# Point mutations in a minibinder against a CDGSH iron-binding domain

The starting design is a helical minibinder of 87 residues, modelled against an iron-binding zinc finger CDGSH type domain-containing protein from Cnidaria. The target sequence may represent a single domain of that protein.

Target: MKVFHYCDATVIAAKEPFQVELVEGKKYSWCKCGLSKKQPFCDGRHKVTQIKPVRFVAEVTSSEIFLCGCKQTGSPPFCDGTHATEKVQCANL

Starting design: GISPRARRRAARAFLRIYRRMRRIYRRYGGLSRHELEAIHGRMMSALYNKRNARRAIRYFRREKRRFPLYARDLEEAIRVARRLLRQ

In silico complex, binder last:
Amino acid sequence: MKVFHYCDATVIAAKEPFQVELVEGKKYSWCKCGLSKKQPFCDGRHKVTQIKPVRFVAEVTSSEIFLCGCKQTGSPPFCDGTHATEKVQCANL
Amino acid sequence: GISPRARRRAARAFLRIYRRMRRIYRRYGGLSRHELEAIHGRMMSALYNKRNARRAIRYFRREKRRFPLYARDLEEAIRVARRLLRQ
């Protein structure tokens, strides 16, 4: 029987980015671990992991911001297209 | 790093470029919605540090070759990201 480090890996929360409204100058916490019930934002569930949320300040007011849902982006917290890969699209949610 | 004023100027420029790309996309397509979203994400990430700005430039150059309908917009995005690197 192998022991897994249950809290050490990100979970894919969605196969598409989350479109959100951000307000310039406001601080946000993007869920990196994938466990939040309030995706794409942190709700504190990351505390059962070693994975911390990504805090950022919005640089523009816009409702056309796309935050990563698959949690595999190379440019956190923003979508970089990684969700479109076969690995993400074929994952069981 | 990148000054707050330079970051705000770049953010507004990227917003204008993205809005034009959205208008072209709605009328003509030429790339997938996922590809358009990824381009926008690269614009936003470039605002936060020079490493991301360099990555965005490489990405925009590749997409410019792949999507000729958007080449002028992507070249403008490259110029915006390059201004961030000169900070």

The binder's second helix supplies most of the interface. Its His34, Glu37 and His40 meet a target patch comprising Glu64, Ile65, Phe66 and His83, while its Ala38 and Arg42 contact target Asp80. Farther along, binder Met44 and Tyr48 lie against target Phe78. Target Glu59 is surrounded by binder Leu47 and Tyr48, together with Arg7 and Ala11 of the first helix. From the third helix, binder Arg55 reaches the backbone of target Gly74.

Every structure and binding outcome described here is a computational prediction rather than a measurement. Each mutant is made from the running best and compared with it.

## 1. R33D

R33D appears inconsequential for predicted binding, and the starting design remains the running best. Binder Arg33, in a loop ahead of the second helix, forms a salt bridge with target Glu16. Aspartate reverses the charge and finds no lasting partner, and the bridge from binder Arg12 to target Glu24 also disappears. Neither ion pair seems to contribute much, as is common when water competes for the charges.

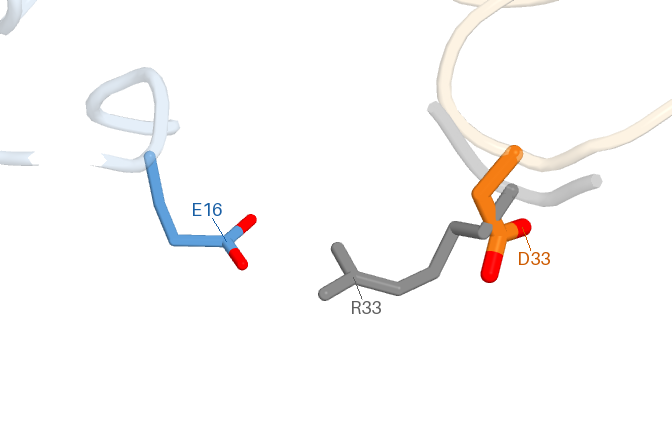
R33D beside target Glu16, with the old side chain in gray, the new one in orange and the target residue in blue. Only one of the repeated predictions is pictured each time, with dashes for its possible hydrogen bonds; some don't hold up in repeat predictions, and the text doesn't count them.

## 2. L15R

Of the running best and the L15R mutant, the better predicted binder is the running best. Leu15, on the binder's first helix, rests against target Val60. The mutant cannot be placed on the target with confidence, so its contacts are unknown. A plausible reading is that a long, charged side chain suits this nonpolar contact poorly.

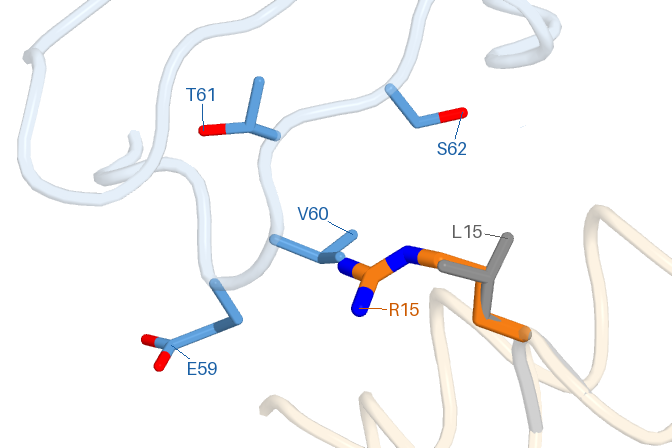
L15R superimposed on the earlier design's pose, with target Glu59, Val60, Thr61 and Ser62.

## 3. R33V

R33V is predicted to leave the binder about as potent as the running best, and it is not retained. Like aspartate, valine gives up the loop's salt bridge to target Glu16, and binder Arg12 again loses target Glu24. Similar results from an acidic and a nonpolar replacement suggest that the positive charge here is dispensable.

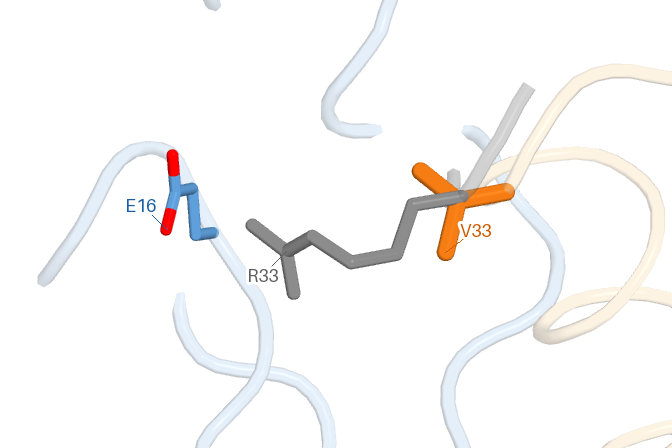
R33V beside target Glu16.

## 4. I24R

In the model, I24R leaves binding essentially as it is, and the running best stands. Neither isoleucine nor arginine at this position of the binder's first helix makes a persistent contact with the target. Its distance from the interface probably explains why so marked a change in chemistry has so little effect.

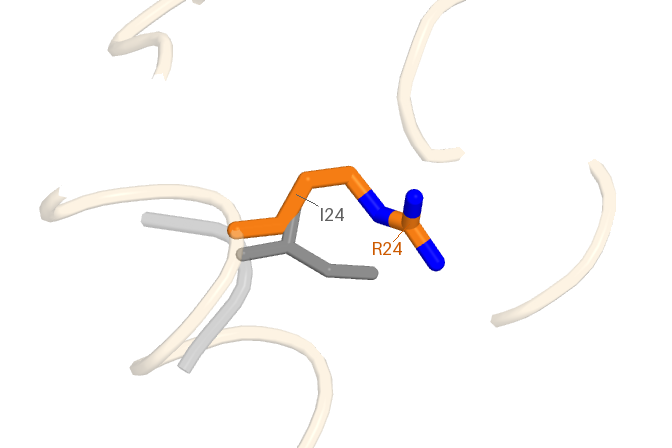
I24R, with no target residue near enough to be drawn.

## 5. R42F

R42F appears highly beneficial to predicted binding, and this mutant becomes the running best. On the binder's second helix, Arg42 forms a salt bridge with target Asp80, whereas phenylalanine packs against that same residue. Elsewhere, binder Ser45 gains contact with target Phe78, binder Arg51 hydrogen-bonds to the backbone of target Gly74, and binder Arg55 settles against that glycine. Binder Ala11 loses target Glu59, and binder Arg12 loses target Glu24.

The flat ring may allow the second and third helices to seat more closely, without the cost of stripping water from an arginine. A nearby acidic residue evidently need not call for a basic partner.

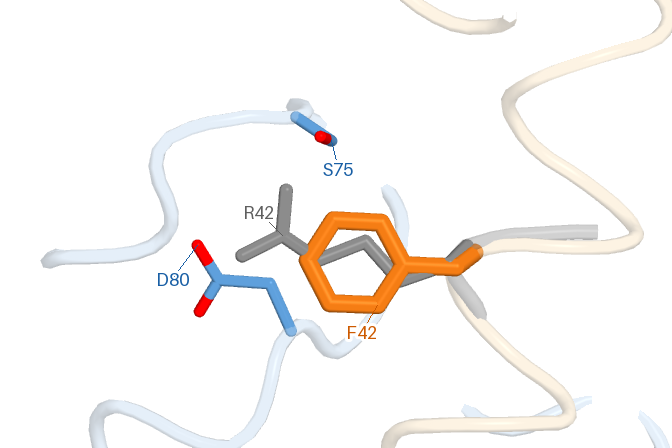
R42F with target Ser75 and Asp80.

## 6. Y48I

Between the running best and the Y48I mutant, the predictions favor the running best. There, Tyr48 of the binder's second helix lies against target Phe56, Glu59 and Phe78 and hydrogen-bonds to the backbone of target Val57 and Glu59. Isoleucine keeps only the Phe78 contact. The site seems to use both the broad ring and the hydroxyl of tyrosine, which a shorter aliphatic side chain cannot supply.

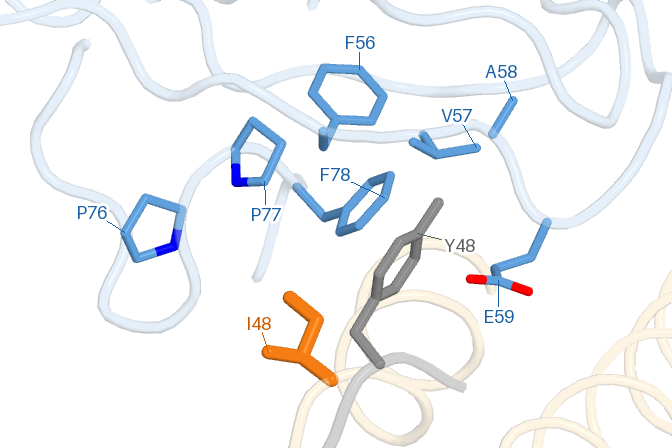
Y48I among target Phe56, Val57, Ala58, Glu59, Pro76, Pro77 and Phe78.

## 7. R22I

R22I is expected to render the binder far less potent than the running best, and it is set aside. In the running best, Arg22 of the binder's first helix lies along target Glu64 and forms a salt bridge with it. Isoleucine makes no stable target contact, and a new hydrogen bond from binder Glu37 to target His83 does not compensate. The reach and charge of arginine apparently matter much more here than at binder position 33.

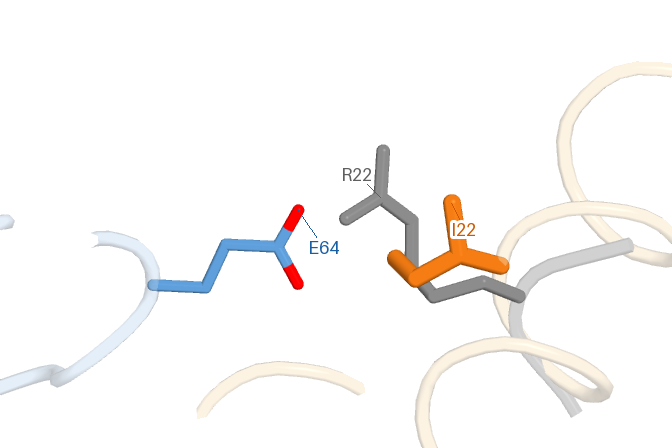
R22I beside target Glu64.

## 8. L47R

As computed, L47R greatly weakens binding, so leucine stays. Leu47, on the binder's second helix, packs against target Glu59, and arginine replaces that packing with a salt bridge. Binder Arg8, Ala11 and Arg12 gain contacts with target Glu59, Val60 and Glu24, respectively. However, binder Glu37, Ala38 and Met44 lose theirs with target Phe66, Asp80 and Ile65. The pattern suggests that the binder shifts toward its first helix, at the expense of more valuable packing along the second.

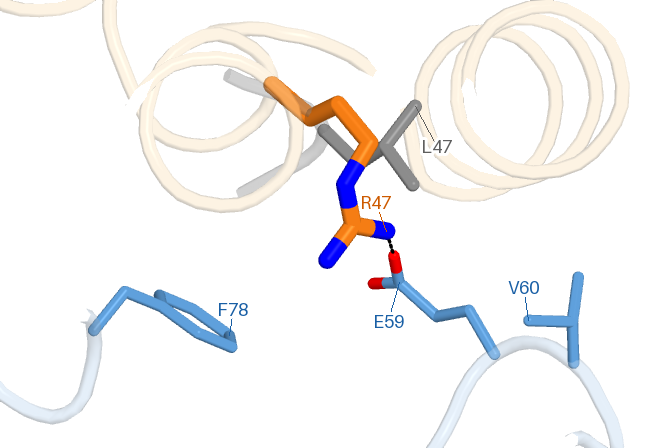
L47R with target Glu59, Val60 and Phe78.

## 9. L47Y

L47Y appears strongly detrimental to predicted binding and is not carried forward. Tyrosine still touches target Glu59, as leucine does, but binder Arg7 loses its salt bridge to that residue and binder Tyr48 no longer packs against it. The larger ring may crowd its neighbors. Together with L47R, this points to limited room at position 47, whether the larger side chain is charged or aromatic.

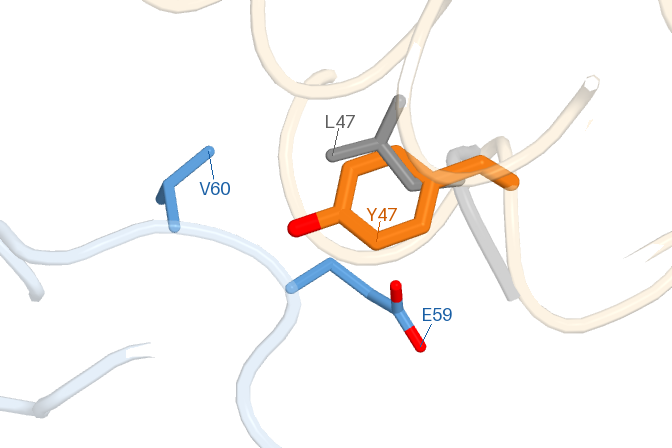
L47Y with target Glu59 and Val60.

## 10. R51M

Of the running best and the R51M mutant, the stronger modelled binder is the running best. Arg51, on the binder's third helix, donates a hydrogen bond to the backbone of target Gly74. Methionine is also long and flexible, but its side chain has no donor and holds no steady contact with the target. Loss of the polar, charged tip is the likely cause.

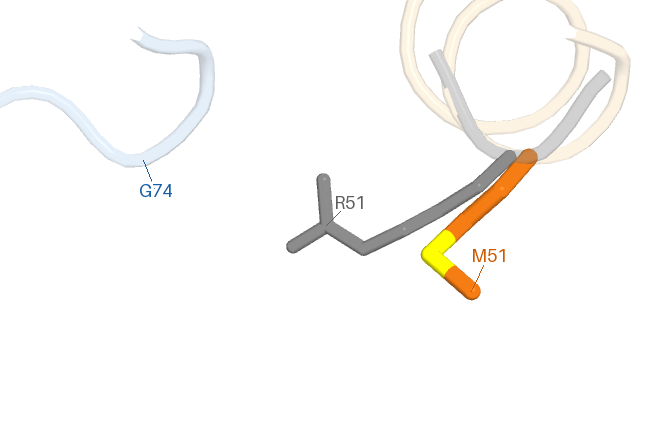
R51M beside target Gly74.

## 11. G41F

G41F is predicted to make the binder much less potent than the running best, so glycine is kept. Gly41, in the middle of the binder's second helix, only grazes target Phe78 and Cys79. The mutant yields no reliable bound arrangement, so the cause must be inferred. Glycine probably lets the helix approach the target closely, leaving no space for a phenyl ring. A residue can thus matter while making hardly any contact.

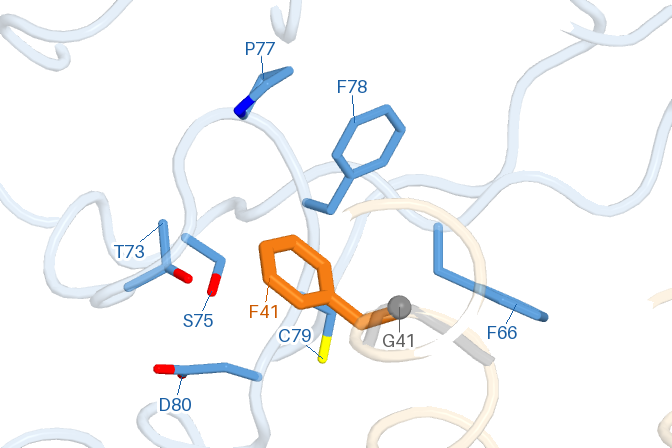
G41F superimposed on the earlier design's pose, with target Phe66, Thr73, Ser75, Pro77, Phe78, Cys79 and Asp80.

## 12. E37P

In the model, E37P strengthens binding, and it joins R42F in the running best. Glu37, early in the binder's second helix, touches target Pro17 and Phe66, while proline retains only Phe66. The contacts alone do not explain the gain. Proline is often tolerated near the start of a helix, where it may stiffen the backbone, and its nonpolar ring may suit an aromatic neighbor better than a carboxylate does.

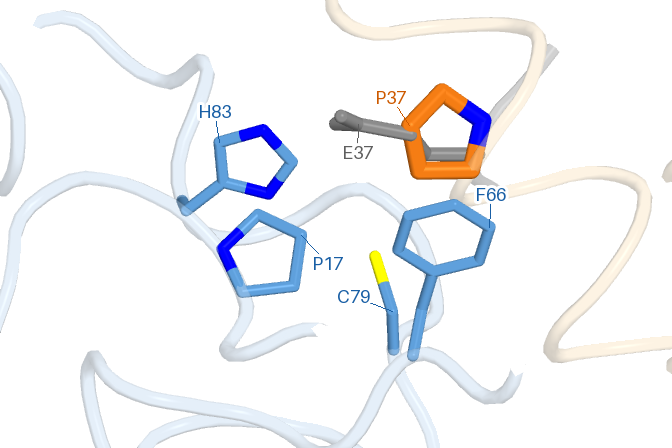
E37P with target Pro17, Phe66, Cys79 and His83.

## 13. R33P

R33P appears detrimental to predicted binding, and the running best is unchanged. Proline removes the binder loop's salt bridge to target Glu16. Binder Tyr48 and Arg51 also lose their hydrogen bonds to the backbone of target Glu59 and Gly74, respectively. Because aspartate and valine remove the same bridge without penalty, albeit in the starting design, the likelier cause is that proline constrains the loop and alters how the helices sit.

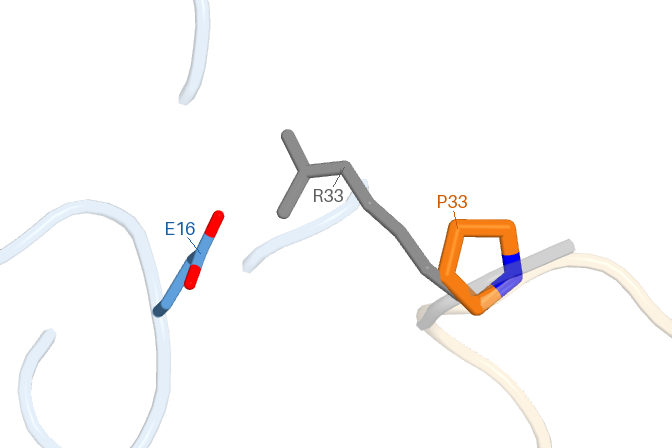
R33P beside target Glu16.

## 14. F42Y

Of the running best and the F42Y mutant, neither is clearly the better predicted binder, so phenylalanine stays. Both rings rest against target Asp80, consistent with aromatic packing being the useful feature at this position. Binder Arg51 loses its hydrogen bond to target Gly74 at no evident cost, which suggests that this bond alone may not account for the R51M result.

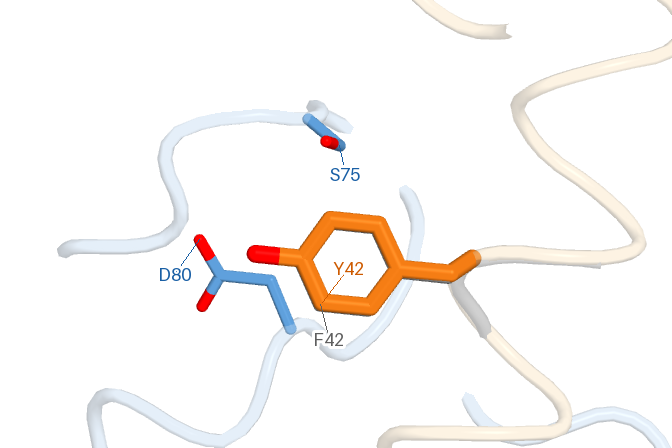
F42Y with target Ser75 and Asp80.

## 15. R22V

R22V is expected to render the binder less potent than the running best, and it is not adopted. Valine loses both the packing and the salt bridge with target Glu64. Binder Tyr18 also loses its hydrogen bond and packing there, and binder Met44 parts from target Val60.

In exchange, binder Arg19 forms a salt bridge with target Glu64, and binder Ala11 and Pro37 meet target Val60 and Pro17, respectively. These gains may explain why the penalty is smaller than for R22I, although the two mutants come from different designs. Both results support a long, basic side chain at position 22.

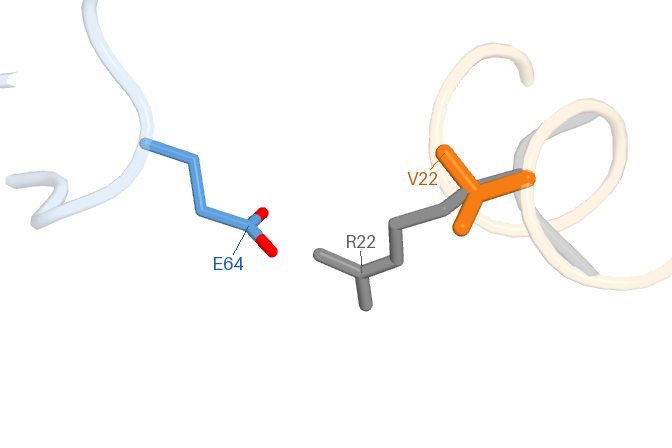
R22V beside target Glu64.

## 16. A38S

As computed, A38S leaves binding about the same, and alanine is retained. Ala38, on the binder's second helix, sits against target Asp80, whereas serine hydrogen-bonds to the backbone of target Gly81. The exchange seems roughly even, perhaps because the hydroxyl must give up bonds to water to make the new one.

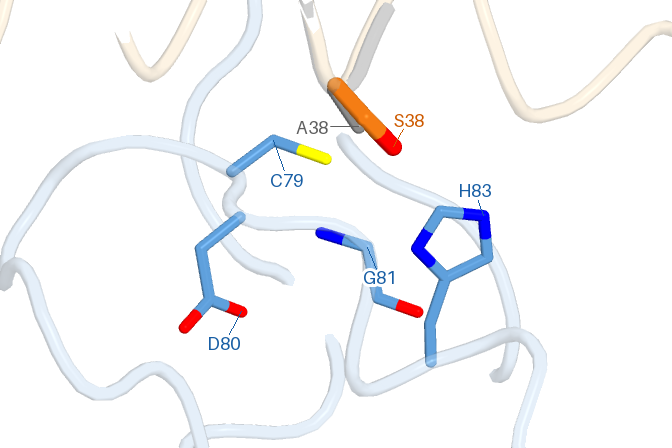
A38S with target Cys79, Asp80, Gly81 and His83.

## The final design and the target's preferences

The best design overall carries R42F and E37P. It is predicted to bind far better than the starting design, and its interface is modelled with confidence.

Final design: GISPRARRRAARAFLRIYRRMRRIYRRYGGLSRHELPAIHGFMMSALYNKRNARRAIRYFRREKRRFPLYARDLEEAIRVARRLLRQ

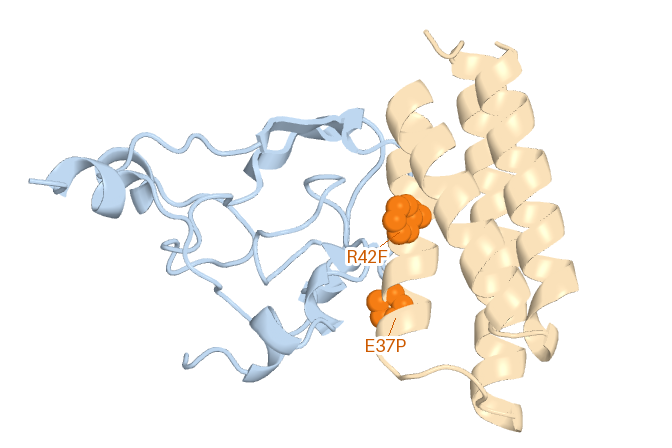
The whole final complex, with the target in pale blue, the binder in pale orange and the side chains introduced by E37P and R42F as orange spheres.

The predictions favor a binder whose second helix fits closely against target Phe66, Phe78 and Asp80. On that helix, they favor an aromatic ring at position 42, either phenylalanine or tyrosine, along with proline at 37, glycine at 41, leucine at 47 and tyrosine at 48. Alanine and serine serve about equally at 38. On the flanking helices, they favor binder Leu15 against target Val60, binder Arg22 paired with target Glu64, and binder Arg51 near target Gly74. Binder Arg7, Tyr18, His34, His40, Met44, Ser45 and Arg55 also contact the target, but their preferences are untested.

The predictions disfavor arginine at binder position 15, short branched side chains at 22 or 48, added bulk at 41 or 47, and methionine at 51. Position 24 accepts arginine, and position 33 accepts aspartate or valine but fares worse with proline. Overall, this target appears to reward close packing along the second helix, and a new salt bridge is unlikely to help if it disturbs that fit.